# Designing a minibinder for a PhoU domain-containing protein

A phenylalanine near the end of a target helix marks the spot where the two ends of this binder meet. The target is a PhoU domain-containing protein from a Synergistaceae bacterium, and the binder is a 65-residue, two-helix miniprotein. Nothing here has been made or assayed: all structures and binding effects are computed predictions.

Target sequence: MNGVGDIERIGDHAQNLIELYDYKRENGVVFSPLARGEFEDMFRTVERAVCLSLESFAEEDPAKAHEVIDVLEEEIDSKEQSMRKSHIERLNHGECNPQSGVIFIDILSNMERIGDHAHNFAFIALDIAKLHA

Starting binder: YREILEAFRLVQRGLFLLWQQNVRHAAAAGEISEAEARRRIREQRRSNRETRERLRAQVEARARR

The two are predicted to dock like this:
């Protein structure tokens, strides 16, 4: 079952987030109020996508899988694009030091990757539910 | 199945650590009160535990089928 790889990747990217937290803390990196708000929006969406994806597999629940596939994945992609564009503008105008920018982008990339793998796993869960129906 | 539970635990931890630091920074900047920051952090921690326990029950129920 190909879903094992997606679970492993989710864990890898989550571990990267923990390491980025440690780095952010050790270096005193503080994000702007706008960036913090963007992070919270992305955080809520990614967490929900992962949770529903895993629950759809555990319960063989097509409705949860469809919410990930049809709604949450699109929201994650949209938020990632917006946050990346907003961040590049801040960096170009000297409103963010390069170290903070690298960390912000790395965090964003790992969150998007988690969403990607949750999306892939939801498809697998949906396929399994179809086979058992 | 243990891999599913561990992956979710790691996601919750990574996201929570980054999020709570942002909440604390918002409080330090005066955007929210310290009491509100503590309330948000406590509520998120409780919500994370409840969600993780629910997922574990679902995974364990599936394993018994």
């Amino acid at each position: 079952m190909n879903g094992v790889g997606d679970i492993e990747r989710i864990g890898d990217h989550a571990q990267n987030l923990i390491e980025l937290y440690d780095y952010k803390r050790e270096n005193g990196v503080v994000f702007s109020p706008l960036a913090r708000g963007e992070f919270e929006d992305m955080f809520r969406t990614v967490e929900r996508a992962v949770c529903l994806s895993l629950e759809s597999f555990a319960e063989e629940d097509p409705a949860k899988a469809h919410e990930v596939i049809d709604v949450l994945e699109e929201e994650i992609d949209s938020k990632e694009q917006s946050m990346r564009k907003s961040h590049i503008e801040r960096l170009n105008h000297g409103e963010c030091n390069p170290q903070s920018g690298v960390i912000f982008i790395d965090i964003l990339s790992n969150m998007e990757r988690i969403g990607d793998h949750a999306h892939n796993f939801a498809f697998i869960a949906l396929d399994i539910a179809k086979l058992h129906a | 199945y243990r891999e599913i539970l561990e992956a979710f635990r790691l996601v919750q931890r990574g996201l929570f650590l980054l999020w709570q630091q942002n909440v604390r920074h918002a409080a330090a900047a005066g955007e929210i009160s310290e009491a509100e920051a503590r309330r948000r952090i406590r509520e998120q921690r409780r919500s994370n535990r409840e969600t993780r326990e629910r997922l574990r029950a679902q995974v364990e129920a599936r394993a018994r089928r």

The binder's first helix runs from that residue, target Phe57, toward target Lys24 and Arg36. Each mutant is built on and compared with the reference, the best design so far. Replacements are always in the binder.

## Glu43Arg

Glu43, in the second helix, has no stable contact with the target. Reversing its charge leaves predicted affinity unchanged. Arginine finds no partner either, which probably explains the indifference.

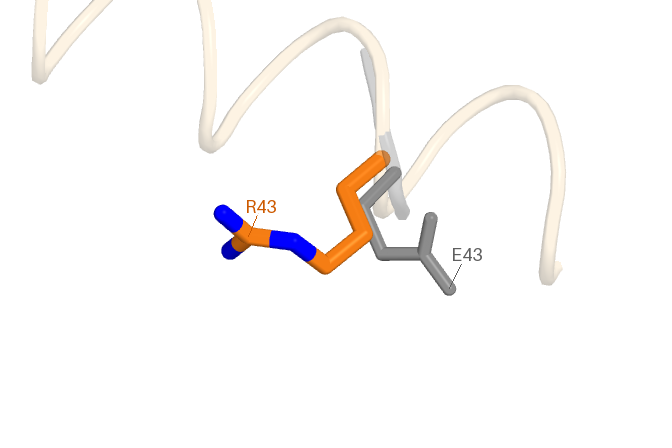
Glu43Arg, with no target residue near enough to draw; close-ups show old side chains in gray, new ones in orange and target residues in blue. The close-ups each come from a single predicted structure, whose polar contacts are dashed; the text goes by what most predictions agree on, which may be fewer bonds.

## Glu3Tyr

Glu3 only grazes target Ile7. The mutant is predicted to bind about as well as the reference. Tyrosine lies against target Val4, Ile7 and Glu8 and hydrogen-bonds to Glu8, so added contact need not bring a gain.

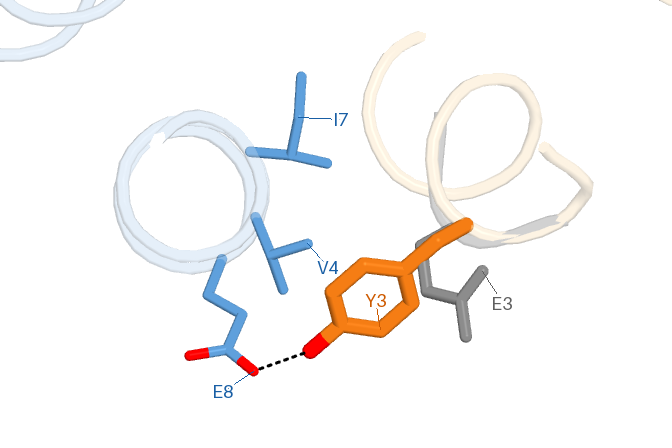
Glu3Tyr with target Val4, Ile7 and Glu8.

## Ala7Tyr + Leu17Met + Asn22Gln + Thr51Ile

Ala7 and Thr51 hardly reach the target. Leu17 rests on target Ile18 and Tyr21, while Asn22 hydrogen-bonds to target Lys24 and touches Arg36. These replacements are predicted to diminish binding. Tyr7 gains contacts, but Met17 loses target Ile18 and Gln22 loses the Lys24 bond; either loss could contribute.

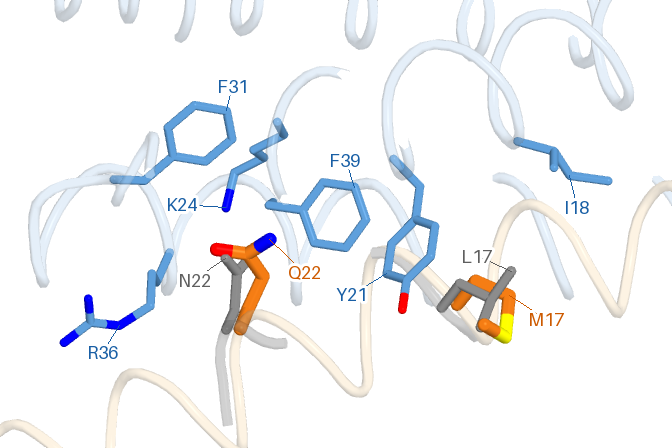
Asn22Gln and Leu17Met with target Ile18, Tyr21, Lys24 and Arg36.

## Glu3Tyr + Gln12His + Leu15Tyr + Leu18Ser

Glu3 and Gln12 are peripheral, whereas Leu15 and Leu18 cover a hydrophobic patch including target Leu17, Phe43, Ile107 and Met111. Predicted affinity is far lower, and the binder cannot be placed reliably. Crowding by tyrosine at 15 or lost nonpolar surface at 18 is a plausible cause.

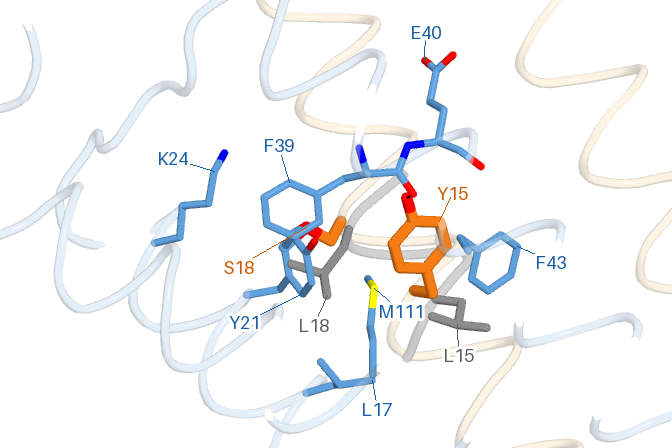
Leu15Tyr and Leu18Ser with target Leu17, Tyr21, Phe43 and Met111.

## Gly14Ala + Asn22Asp + Gln44Arg + Arg62Leu

Gly14 skims the target, Asn22 bonds to target Lys24, Gln44 meets target Phe43 and Arg44, and Arg62 engages target Phe57, Ala58 and Glu60. Predicted binding holds steady. Ala14 fits against target Ala14, Leu17 and Ile18, and salt bridges form from positions 22 and 44 to target Lys24 and Glu47, respectively. Leu62 keeps only target Phe57, so gains and losses may cancel.

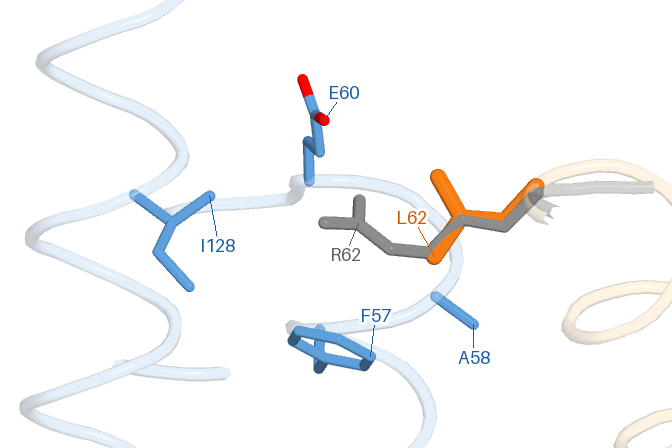
Arg62Leu with target Phe57, Ala58 and Glu60.

## Leu15Ile

Leu15 contacts target Leu17, Phe43, Glu47 and Met111. Isoleucine is predicted to boost binding, and this mutant becomes the reference. Ile15 keeps all but target Leu17, while binder Leu18 shifts from target Phe39 to Phe43. Branching closer to the backbone may let these neighbors fit the patch better.

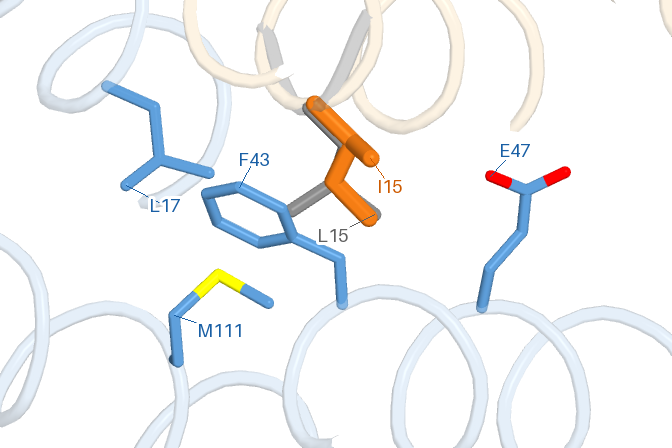
Leu15Ile with target Leu17, Phe43, Glu47 and Met111.

## Ile4Tyr + Leu18Val + Gln20Val + Glu31Asp

Ile4 nestles among target Ile7, Leu54 and Phe57, and Leu18 sits in the hydrophobic patch. Gln20 brushes target Tyr21, and Glu31 meets target Pro33 and Arg36. The mutant is predicted to bind much more weakly. Tyr4 reaches target Phe121 but leaves Phe57, Val18 loses target Leu17, and Asp31 loses target Pro33. Disturbed nonpolar packing is a likely cause, though no replacement is isolated.

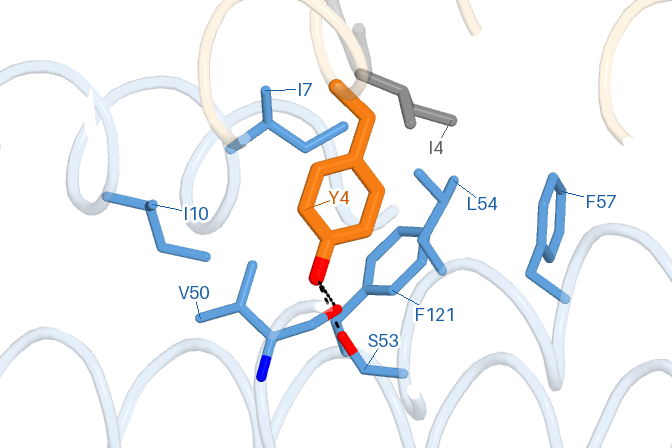
Ile4Tyr with target Ile7, Leu54, Phe57 and Phe121.

## Val11Phe + Ile15Val + Gln21Ile + Arg54Tyr

Val11 touches target Ala14, and Ile15 occupies the patch. Gln21 hydrogen-bonds to target Lys24, and Arg54 pairs with target Glu55. Predicted affinity is essentially the same. Phe11 reaches target Val46, Val50 and Ile114, and Val15 keeps isoleucine's partners. The added packing may offset the lost hydrogen bond at 21 and salt bridge at 54.

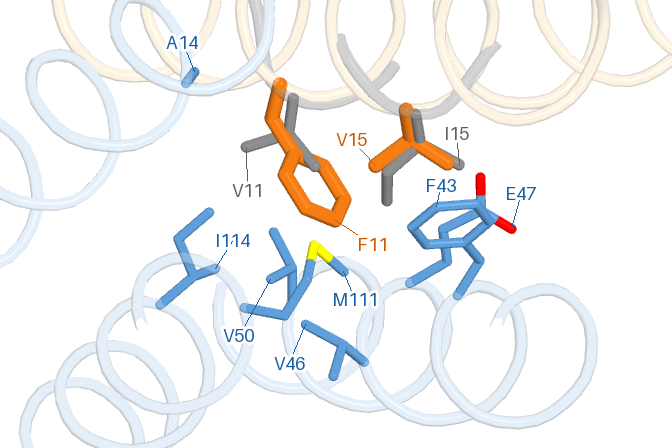
Val11Phe and Ile15Val with target Phe43, Val50, Met111 and Ile114.

## Leu10Asn + Leu17Phe + His25Tyr + Ala26Lys

Leu10 covers target Gly11, Leu17 meets target Ile18 and Tyr21, His25 contacts target Val30 and Arg36, and Ala26 grazes that arginine. Together the replacements are predicted to diminish binding sharply. No dependable bound arrangement emerges, leaving the cause uncertain; polar asparagine may be a poor substitute for Leu10.

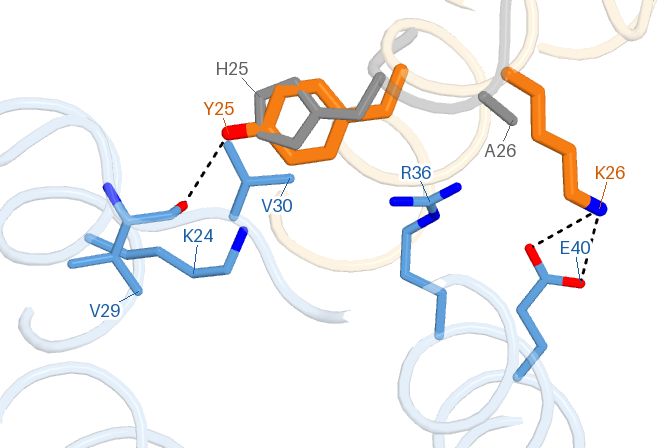
His25Tyr and Ala26Lys with target Val30, Arg36 and Glu40.

## Asn22Asp

Asn22 hydrogen-bonds to target Lys24 beside Arg36. On its own, aspartate makes no appreciable difference to predicted binding. The bond becomes a salt bridge, perhaps worth little more once the cost of stripping water from the charges is paid.

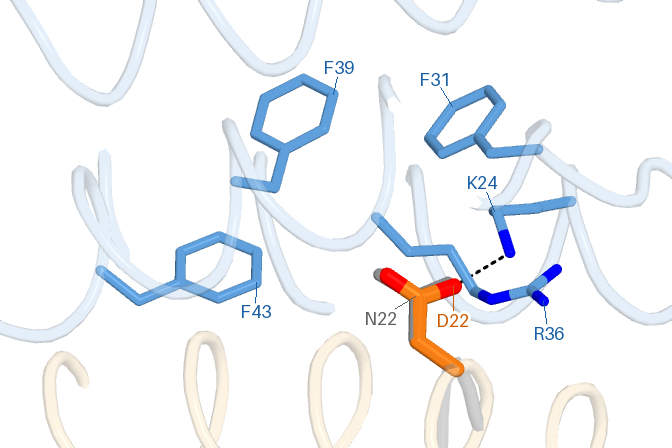
Asn22Asp with target Lys24 and Arg36.

## Leu55Ile

Leu55 lies against target Leu54 and Glu55. Predicted affinity stays level. Isoleucine trades target Leu54 for Cys51, apparently an even exchange.

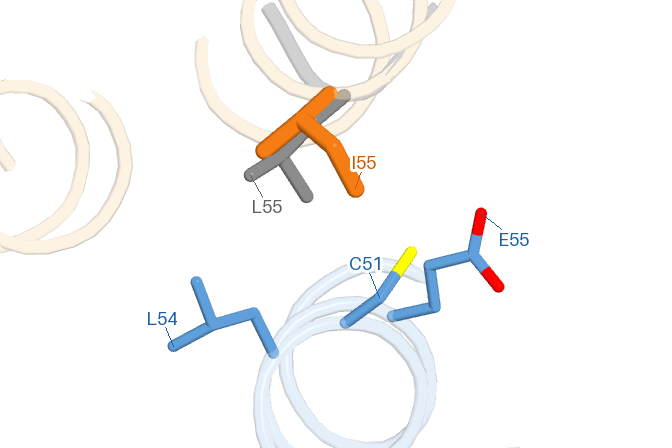
Leu55Ile with target Cys51, Leu54 and Glu55.

## Glu3Asn + Gln20Arg + Asn22Asp + Arg54Glu

Glu3 and Gln20 sit at the fringe, Asn22 bonds to target Lys24, and Arg54 pairs with target Glu55. This mutant is predicted to bind more tightly and becomes the reference, carrying all four replacements forward. Asn3 and Arg20 remain marginal, Asp22 forms the salt bridge that was neutral alone, and Glu54 puts a like charge near target Glu55. The contacts do not explain the gain.

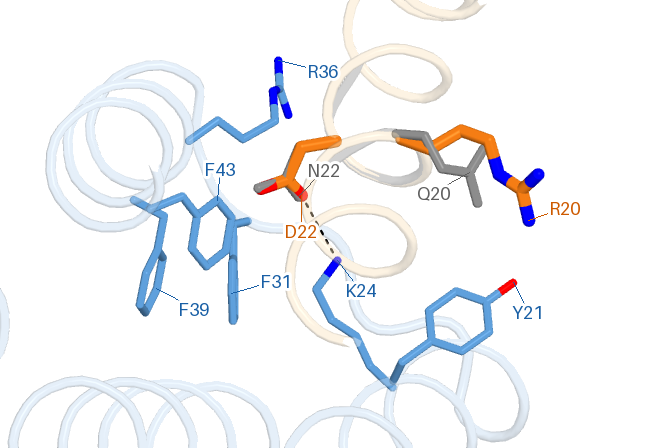
Asn22Asp and Gln20Arg with target Tyr21, Lys24 and Arg36.

## Asn48Asp

Asn48 makes only glancing contact with target Glu47. The replacement has no clear effect on predicted binding. Aspartate brings two negative charges close, but water may screen them.

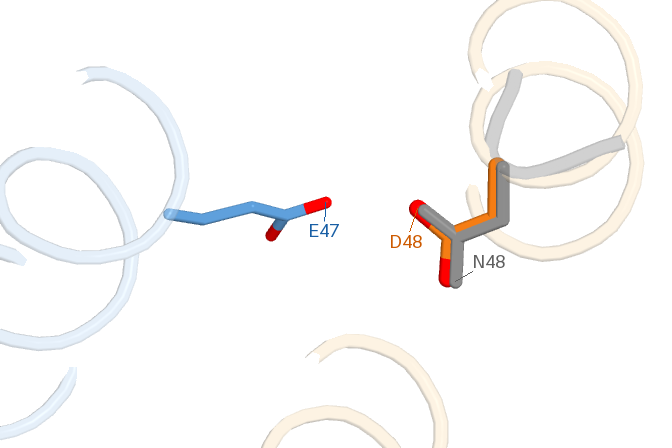
Asn48Asp with target Glu47.

## Arg20Tyr + Gln21Met + Asp22Gln + Glu54Asp

Arg20 brushes target Tyr21, Gln21 and Asp22 both bond to target Lys24, and Glu54 lies near target Glu55. Predicted affinity is lower. Tyr20 and Asp54 have no lasting contacts. Met21 still touches target Lys24, but Gln22 turns to the backbone of target Arg36, and losing both polar links to the lysine may be the cost.

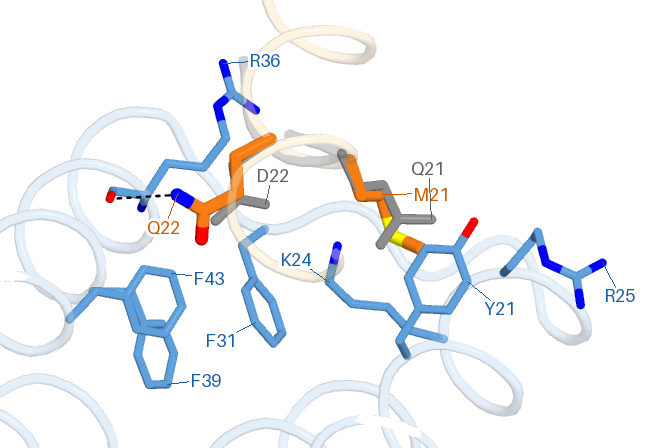
Gln21Met and Asp22Gln with target Tyr21, Lys24, Arg25 and Arg36.

## Asp22Lys + Glu54Ser + Gln58Asn + Val59Phe

Asp22 pairs with target Lys24, Glu54 neighbors target Glu55, Gln58 contacts target Glu55 and Glu59, and Val59 skims target Ala58. The mutant is predicted to bind far more weakly. Lys22 pairs with target Glu40 but brings positive charge beside Arg36. Phe59 presses on target Leu54, Phe57 and Ala58, possibly displacing binder Ile4, which loses Phe57.

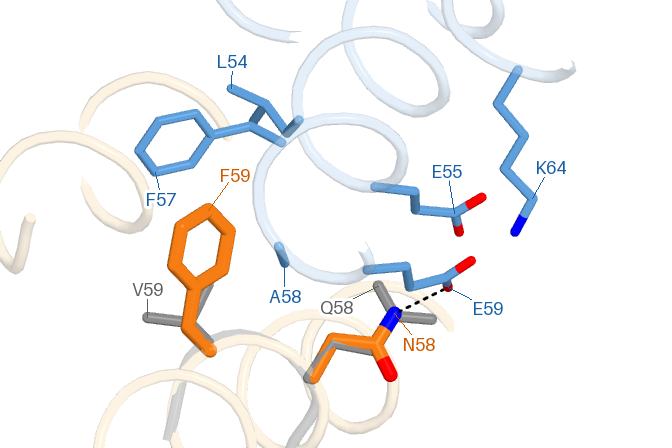
Gln58Asn and Val59Phe with target Leu54, Phe57, Ala58 and Glu59.

## Ala26Lys

Ala26 is just within reach of target Arg36. Lysine is predicted to diminish binding. It forms a salt bridge with target Glu40, yet binder Glu31 loses target Pro33. A long, positive side chain near the arginine may unsettle this end of the interface.

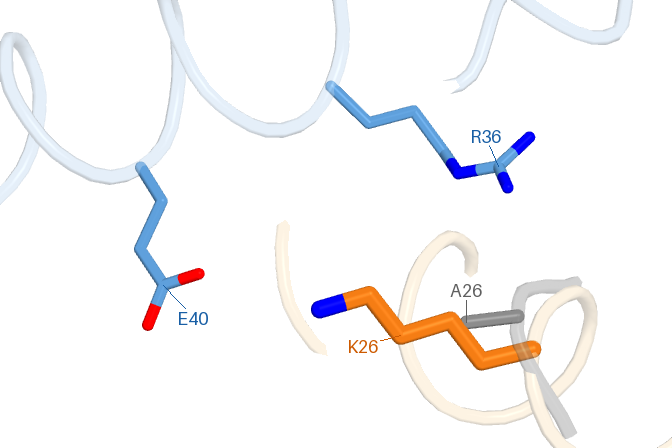
Ala26Lys with target Arg36 and Glu40.

## Tyr1Met

Tyr1 rests on target Phe57. With methionine, predicted affinity is much higher, and the mutant becomes the reference. Met1 keeps the same partner, and distant binder Trp19 gains a hydrogen bond to target Glu40. A flexible side chain may settle better against the ring, though the contacts hardly account for so large a gain.

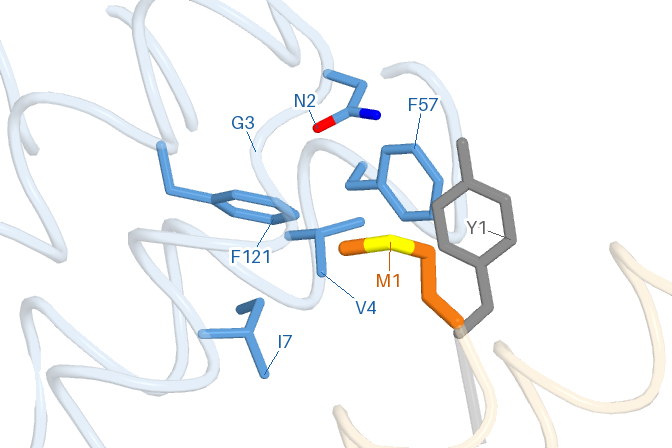
Tyr1Met with target Val4, Ile7, Phe57 and Phe121.

## The final design

The best design carries Tyr1Met + Glu3Asn + Leu15Ile + Gln20Arg + Asn22Asp + Arg54Glu. It is predicted to bind far more tightly than the start, with a confidently modelled interface.

Final binder: MRNILEAFRLVQRGIFLLWRQDVRHAAAAGEISEAEARRRIREQRRSNRETREELRAQVEARARR

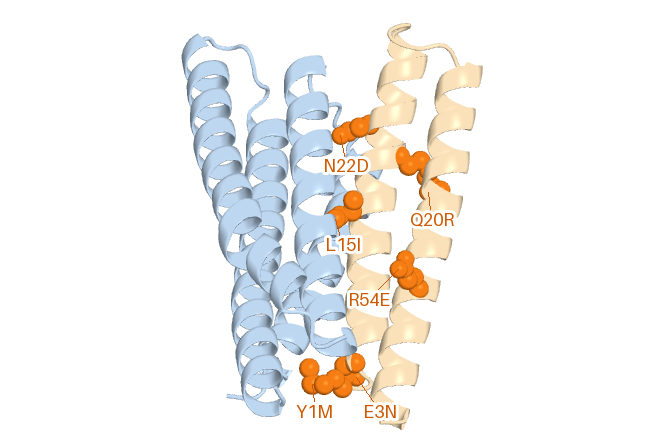
The final complex, with the target in pale blue, the binder in pale orange and side chains that differ from the start as orange spheres.

## What the target wants

The predictions favor a nonpolar face on the binder's first helix. Met1, Ile4 and Phe8 cover the region around target Leu54 and Phe57, while Ile15, Leu18 and Trp19 surround target Phe43. Methionine at 1 and isoleucine at 15 have the clearest support, since each improves predicted binding alone.

Polar contacts complete the modelled interface: Gln21 and aspartate or asparagine at 22 meet target Lys24, Glu31 meets target Arg36, and Gln58 and Arg62 meet target Glu59 and Glu60. Binder positions 3, 43, 48 and 55 tolerate the single replacements tried.

The predictions argue against lysine at 26 despite its salt bridge. On weaker evidence from combined replacements, they also disfavor aromatic rings at 4, 15 or 59, smaller side chains at 18, and glutamine or lysine at 22.